# Mutations in a minibinder against Tetratricopeptide TPR_2

The target is Tetratricopeptide TPR_2 from Microcystis aeruginosa.

Target sequence: MRRQLQDKYSEELAKDIRQFEEKVYKNAETIGQKYPEIAELFESKPTDIAQLQKNIAPDTLVIQPVLLGNKATLFLITRDKLTVIQSDAKADDFNQLVSQYRTQLADYKNADYLVTGSKLYEILIRPIESQIATSSPKNIAIIATGQLRYIPFETLYDKKNDQVLLEKYPIYYLTRISTSKLNGFYFGSPI

Starting binder sequence: MSRRRKIERRAENHLEYLEEELEEVEETDPDDEDDEEDQEAEEEFLQLSIRFVEHLLARLRKSR

The predicted pose of the binder on its target:
């Protein structure tokens, strides 16, 4: 019973996202009210994604992960395109992985973080690798909310290729408290 | 430029980015207790990332 309810909530989110993608997000406010985790992407208004896209540099890919129920929903946003990809992930299990990862990363001389980092890579990066390759970005910018704010995405481990994400792409963050200029996007070095 | 040197340069640039971010976070006065907790969490996150990138750089330079 509980598992079926969680699956049902994830299916509702996936359906709403597909409708949003297909119809241009004029109803983003309604979706944001129903799914508060997505509301942070839009900040307040239905046209915020289009305004975000205008400020994205041509060679930058923005990734916003959202965890809801038993799905990870990954928004991929470029200047020209919005793509939505889902992978299976239970939010409670994911939060445990994040907490474990932060502890293990503090002791990086012990290789335990590679195991946990690879699990996070399989949830957050692997499902969108083909889209990243097709976009061929020079930079990846992360918009992260909730527990995702404290994952160092640059450290996530691709076990298949024996690489951390930073070895593949420069990584930047757009949701830093002190350094984010929310009225404009700072893609690339501020210097 | 070799692939390893390219990755090494990227890691060096990333370290500078993280250090600048940490300095800005440390110089910001929080507005309330919730912002103070968020700032402390962000400082810890940046410090972890900096230590990791320093370790990555050391590994890249040793393999020369």
């Amino acid at each position: 019973m509980r598992r079926q309810l969680q699956d049902k909530y994830s299916e509702e989110l996936a359906k709403d996202i597909r409708q949003f993608e297909e119809k241009v997000y004029k109803n983003a406010e309604t979706i944001g009210q129903k799914y508060p985790e997505i509301a942070e992407l839009f900040e307040s208004k239905p046209t915020d994604i289009a305004q975000l896209q205008k400020n994205i540099a041509p060679d930058t890919l923005v990734i916003q992960p959202v965890l809801l129920g038993n799905k990870a929903t990954l928004f991929l946003i470029t200047r020209d395109k919005l793509t939505v990809i889902q992978s299976d992930a239970k939010a409670d299990d994911f939060n445990q992985l994040v907490s474990q990862y932060r502890t293990q990363l503090a002791d990086y001389k012990n290789a335990d973080y590679l195991v946990t980092g690879s699990k996070l890579y399989e949830i957050l990066i692997r499902p969108i690798e083909s889209q990243i390759a097709t976009s061929s970005p020079k930079n990846i910018a992360i918009i992260a909310t909730g527990q995702l704010r404290y994952i160092p995405f640059e450290t996530l481990y691709d076990k298949k290729n024996d690489q951390v994400l930073l070895e593949k792409y420069p990584i930047y963050y757009l949701t830093r408290i002190s350094t984010s200029k929310l009225n404009g996007f700072y893609f690339g070095s501020p210097i | 430029m070799s692939r390893r040197r390219k990755i090494e340069r990227r890691a060096e640039n990333h370290l500078e980015y993280l250090e600048e971010e940490l300095e800005e976070v440390e110089e910001t006065d929080p507005d309330d207790e919730d912002d103070e907790e968020d700032q402390e969490a962000e400082e810890e996150f940046l410090q972890l990332s900096i230590r990791f990138v320093e370790h990555l750089l050391a590994r890249l330079r040793k393999s020369r």

All structures and effects described here are computed predictions, and none has been confirmed by experiment.

## R10->S and E20->W

Both mutations lie in the binder's first helix. R10 hydrogen-bonds to the backbone of target L166 and E167 and rests against L166, Y169 and P170, while binder E20 makes no lasting contact. In silico, the pair should lower affinity for the target sharply.

S10 only grazes target L166 and W20 finds no partner, although binder Y17 gains contact with target I191. The likely cost is the arginine's hydrogen bonds, which serine is too short to reproduce. The starting sequence remains the working design.

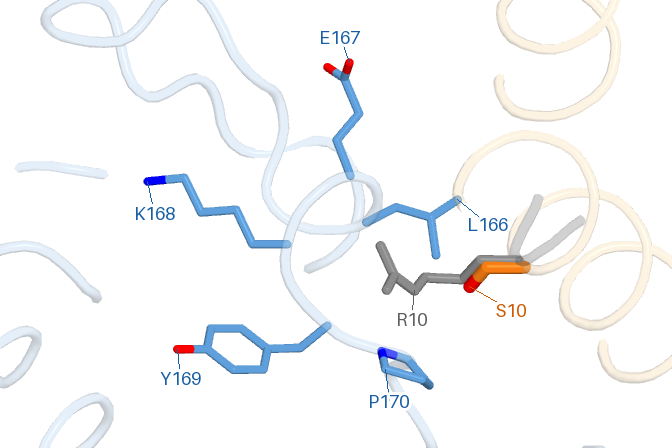
R10->S beside target L166 through P170, with the old side chain gray, the new one orange and target residues blue. Here and below, any dashes link polar atoms that lie close in one sampled model; a bond that most other predictions lack is treated as absent in the text.

## E44->P and H55->F

In the second helix, binder E44 forms a salt bridge with target R102, and binder H55 lies against target Y108. Predicted affinity following these mutations turns out lower.

F55 still meets Y108, but P44 loses the salt bridge, the binder shifts, and its A41 leaves target Y150. Proline removes a charge and tends to distort helices, making it the likelier cause, though neither mutation is tested alone. Both are dropped.

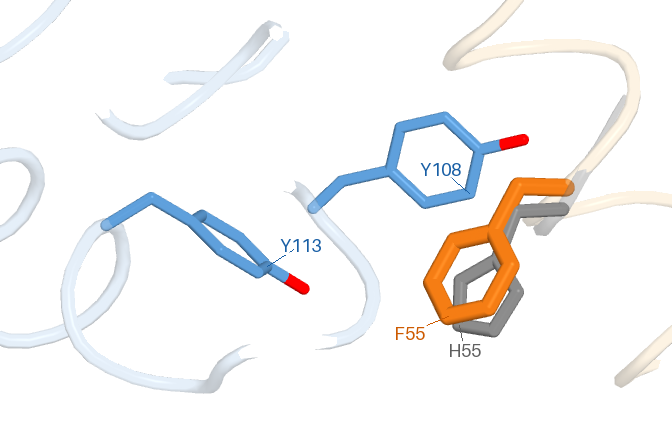
H55->F with target Y108 and Y113.

## Y17->H

Binder Y17, in the first helix, leans on target Y172 and hydrogen-bonds to the backbone of Y173. The binder with histidine here is expected to bind less avidly than the working design.

H17 keeps both interactions, while binder L18 reaches target Y173 and binder S49 hydrogen-bonds to target E154. These contacts do not explain the decline. Tyrosine is retained.

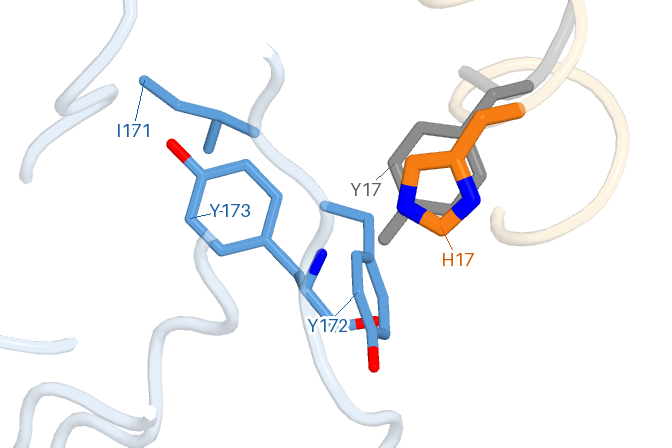
Y17->H with target I171, Y172 and Y173.

## H55->K

This mutation replaces the binder histidine that sits against target Y108. The H55->K variant is predicted to bind more strongly.

K55 touches the same tyrosine. Its long, flexible chain may settle along the aromatic ring more easily than histidine does. The variant becomes the working design.

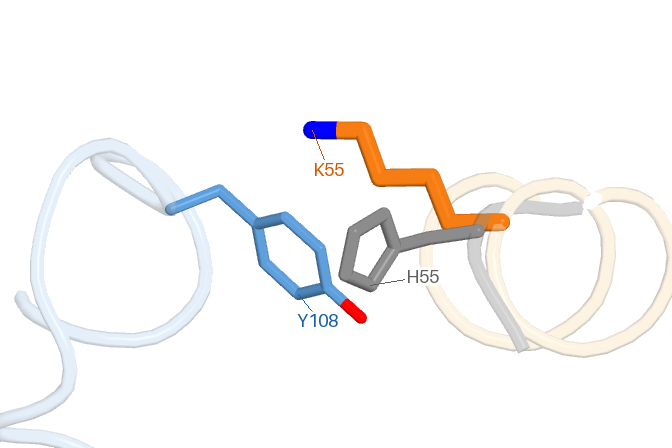
H55->K with target Y108.

## A11->G

Binder A11, in the first helix, makes only glancing contact with target L166. With glycine in its place, modelled affinity stays about the same.

G11 is just as peripheral, suggesting that the alanine's methyl group contributes little. The working design keeps A11.

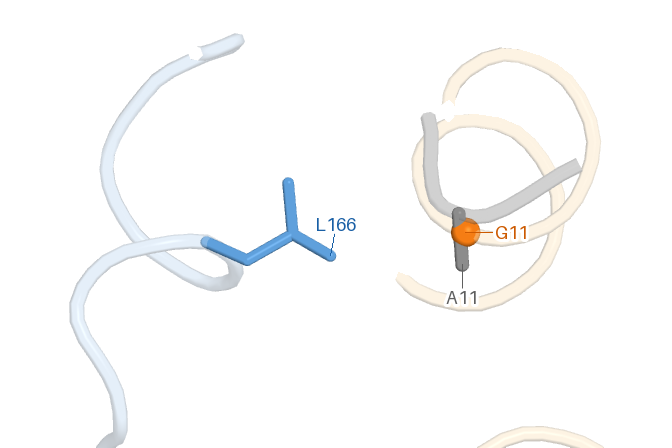
A11->G with target L166.

## A41->P, E42->H and F45->W

In the binder's second helix, A41 touches target Y150, E42 has no regular partner, and F45 nestles among target Y150, I151, P152 and Y173. The model points to impaired binding for this combination.

P41 still touches Y150, H42 remains unengaged, and W45 keeps its neighbours except I151. The larger ring may fit poorly, or proline may strain the helix; the effects cannot be separated. None of the mutations is kept.

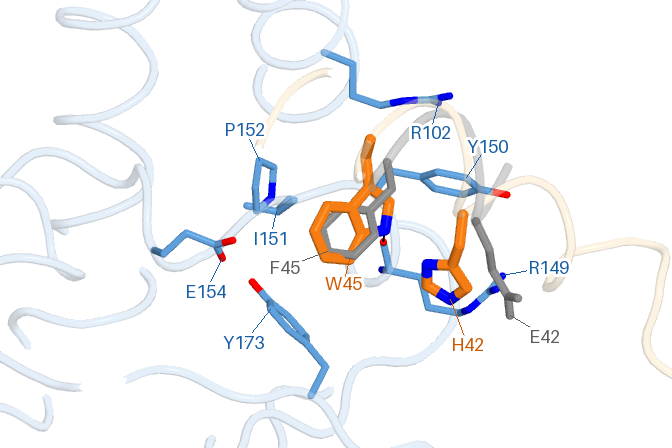
F45->W and E42->H with target residues including Y150, I151, P152 and Y173.

## R10->L and F52->L

Binder R10 holds the backbone of target L166 and E167, while binder F52 sits among target L105, Y113, T155 and V164. In silico, the two leucines should greatly lower affinity.

The variant has no reliable placement on the target, so its contacts cannot be read. Leucine offers neither arginine's side-chain hydrogen bonds nor phenylalanine's broad ring, and either loss could matter. The working design stands.

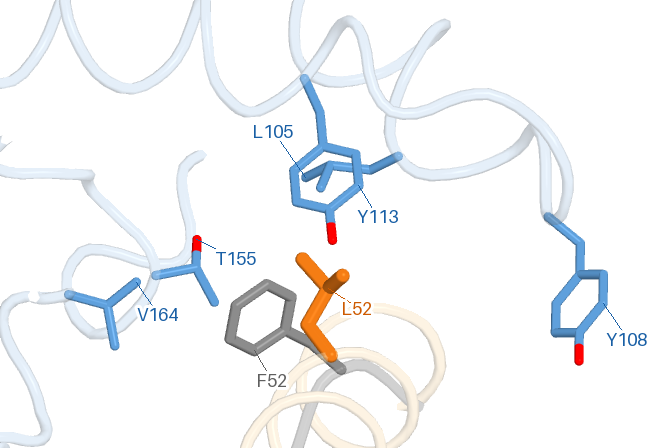
F52->L with target L105, Y108, Y113, T155 and V164.

## E24->F and E42->K

Binder E24 and E42, one in each helix, have no consistent contact with the target. Computed affinity following these mutations turns out essentially unchanged.

Neither F24 nor K42 engages the target, which probably explains why an added ring and a reversed charge matter so little. Neither is carried forward.

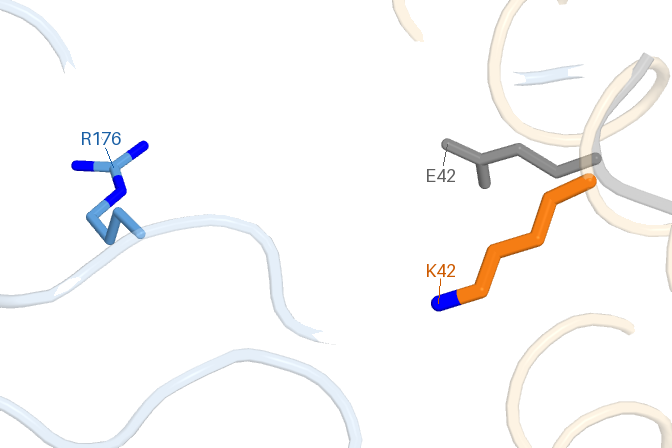
E42->K with target R176.

## R9->I and F45->K

Binder R9, in the first helix, has no stable partner, whereas binder F45 contacts target Y150, I151, P152 and Y173. The binder with both mutations is expected to bind more avidly than the working design.

I9 stays clear of the target, K45 preserves the phenylalanine's contacts, and binder R51 gains contact with target A106. Lysine's hydrocarbon stem can plausibly do the packing while its tip reaches polar groups, though an indirect effect of I9 is possible. Both join K55 in the working design.

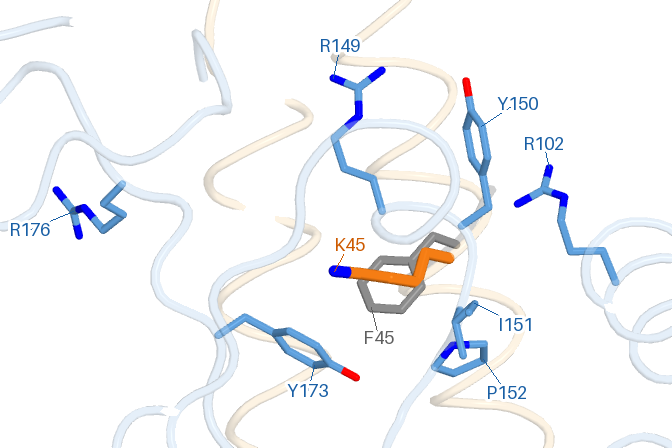
F45->K with target residues including R149, Y150, I151, P152 and Y173.

## R10->V, E44->D and L48->D

Binder R10 bonds to the target backbone at L166 and E167, binder E44 pairs with target R102, and binder L48 covers target L105 and A106. With all three replaced, predicted affinity decreases steeply.

No dependable bound structure emerges. Valine cannot replace arginine's hydrogen bonds, D44 has a shorter reach, and D48 would put charge on a nonpolar patch. Any of these may contribute, and the variant is set aside.

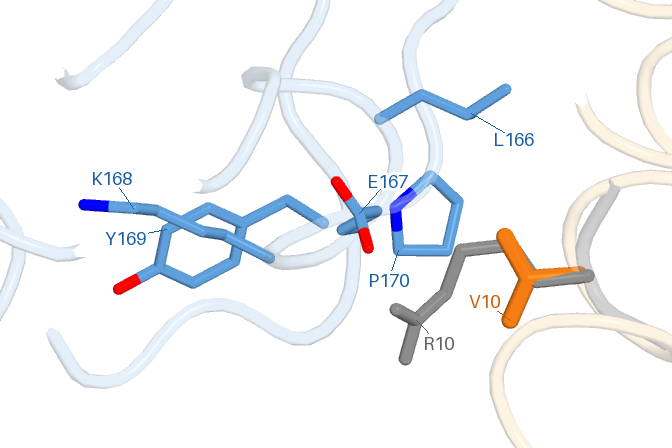
R10->V, overlaid on the earlier design's pose, with target L166 through P170.

## K55->M

Binder K55 rests on target Y108, and methionine offers a similar length without the charge. The model indicates practically unaltered binding.

M55 touches target Y108 and Y113, while binder R51 loses contact with target A106. The tie suggests that a long, flexible chain matters more here than positive charge. K55 stays.

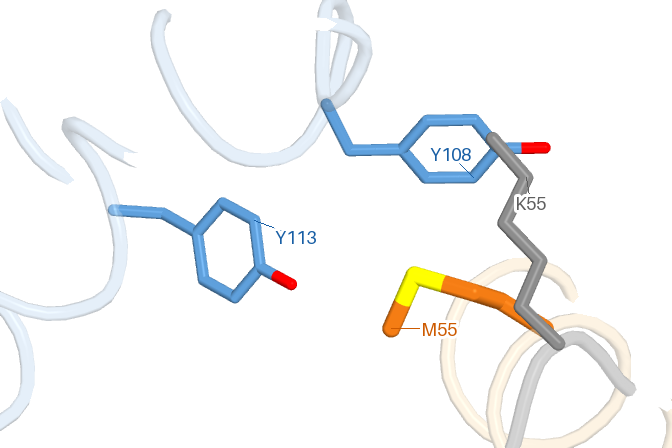
K55->M with target Y108 and Y113.

## H14->Y and S49->N

Binder H14, in the first helix, fits against target E154, L166 and I171, hydrogen-bonding to E154 and the I171 backbone. From the second helix, binder S49 also bonds to E154 in the working design. The double variant is predicted to bind far less strongly.

Its position on the target is uncertain. Tyrosine probably cannot reproduce histidine's compact bridge between two partners, and asparagine may add crowding nearby. Both are discarded.

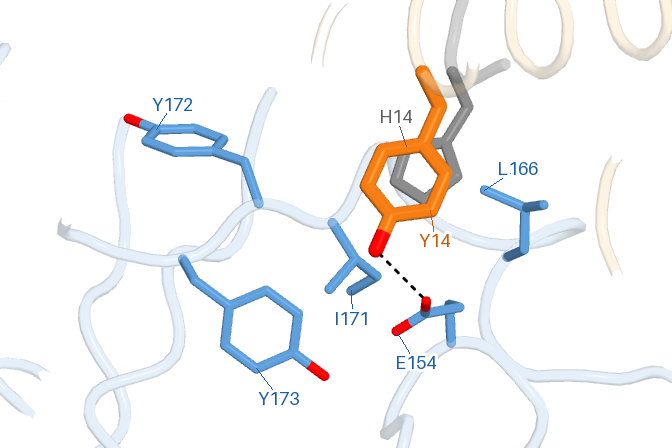
H14->Y with target E154, L166, I171, Y172 and Y173.

## Y17->H, L46->F and S49->G

Binder Y17 contacts target Y172 and the Y173 backbone. In the binder's second helix, L46 has no persistent contact and S49 bonds to target E154. In silico, the three mutations together should raise affinity.

H17 keeps the tyrosine's interactions and, like F46, now lies against target Y173. G49 gives up the hydrogen bond and only brushes target P152 and E154. Binder L18 gains target E154 and Y173, and binder D38 bonds to target Y150, while binder F52 loses a contact with target Y108.

Since Y17->H alone was unfavorable in the starting design, its effect may depend on its neighbours, or they may outweigh it. Glycine perhaps permits a closer approach while F46 helps enclose Y173. All three enter the working design.

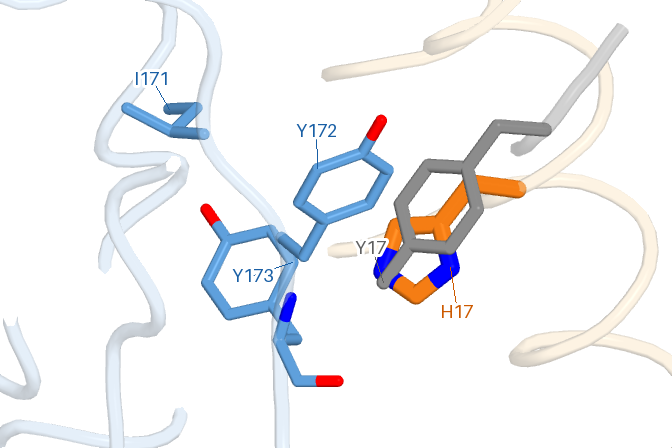
Y17->H with target I171, Y172 and Y173.

## F46->S and R51->K

Binder F46 lies against target Y173, while binder R51 now hydrogen-bonds to the backbone of target A106 and touches Y108. Predicted affinity following these mutations turns out much lower.

The complex is too uncertain to yield contacts. Serine would forfeit the aromatic packing, and lysine may miss arginine's bonding geometry, but their shares of the loss are unknown. Neither is adopted.

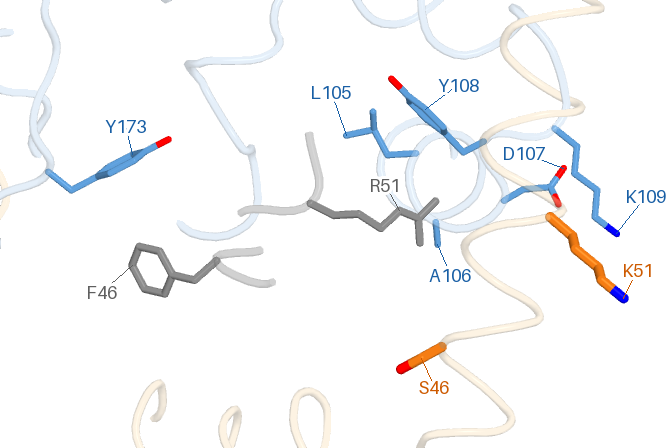
F46->S and R51->K, overlaid on the earlier design's pose, with target residues including A106, Y108 and Y173.

## G49->F

Binder G49 lies at the edge of contact with target P152 and E154. The binder with phenylalanine here is expected to bind far less avidly than the working design.

The model finds no convincing way to seat this variant. A bulky ring probably cannot fit where the helix passes close to the target, so sparse contact need not mean spare room. G49 stays.

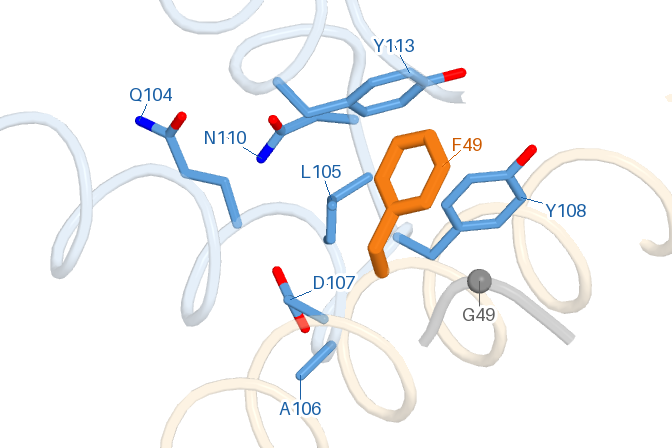
G49->F, overlaid on the earlier design's pose, with target residues including L105, A106, Y108 and Y113.

## What the target favors

The best design carries R9->I, Y17->H, F45->K, L46->F, S49->G and H55->K. It is predicted to bind far better than the starting binder, and its interface is modelled with confidence.

Final binder sequence: MSRRRKIEIRAENHLEHLEEELEEVEETDPDDEDDEEDQEAEEEKFQLGIRFVEKLLARLRKSR

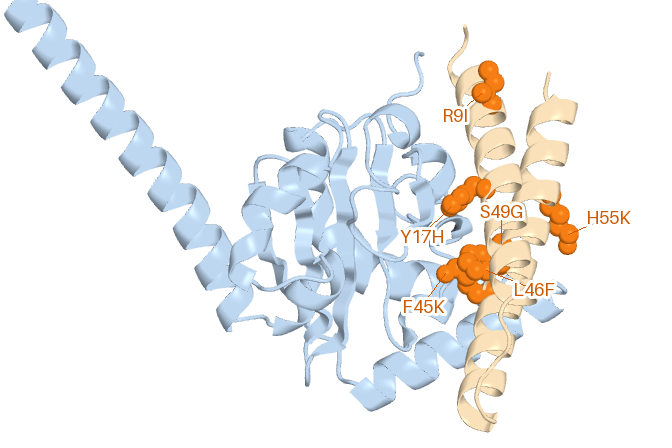
The final complex, with the target pale blue, the binder pale orange and side chains that differ from the start as orange spheres.

On the binder's first helix, the predictions favor side chains that hydrogen-bond to the target backbone: R10 at target L166 and E167, H14 at I171 with a further bond to E154, and H17 at Y173. H17 is favored only in the design that also has F46 and G49.

On the second helix, they favor nonpolar packing, with F46 on target Y173, L48 on L105 and A106, and F52 among Y113, T155 and V164. Long, flexible chains also suit the target's tyrosines. Lysine or methionine serves at binder position 55 beside target Y108, and binder K45 lies against target Y150 and Y173 while bonding to the R149 backbone. Binder R51 bonds to the backbone of target A106, and binder D38, E44 and R59 form salt bridges with target R149, R102 and E167, respectively.

The predictions argue most directly against bulk at binder position 49. From combined mutations, and so less certainly, they also discourage proline in the second helix, charge at position 48, a larger ring at 14 or 45, and smaller replacements for R10, F46 or F52.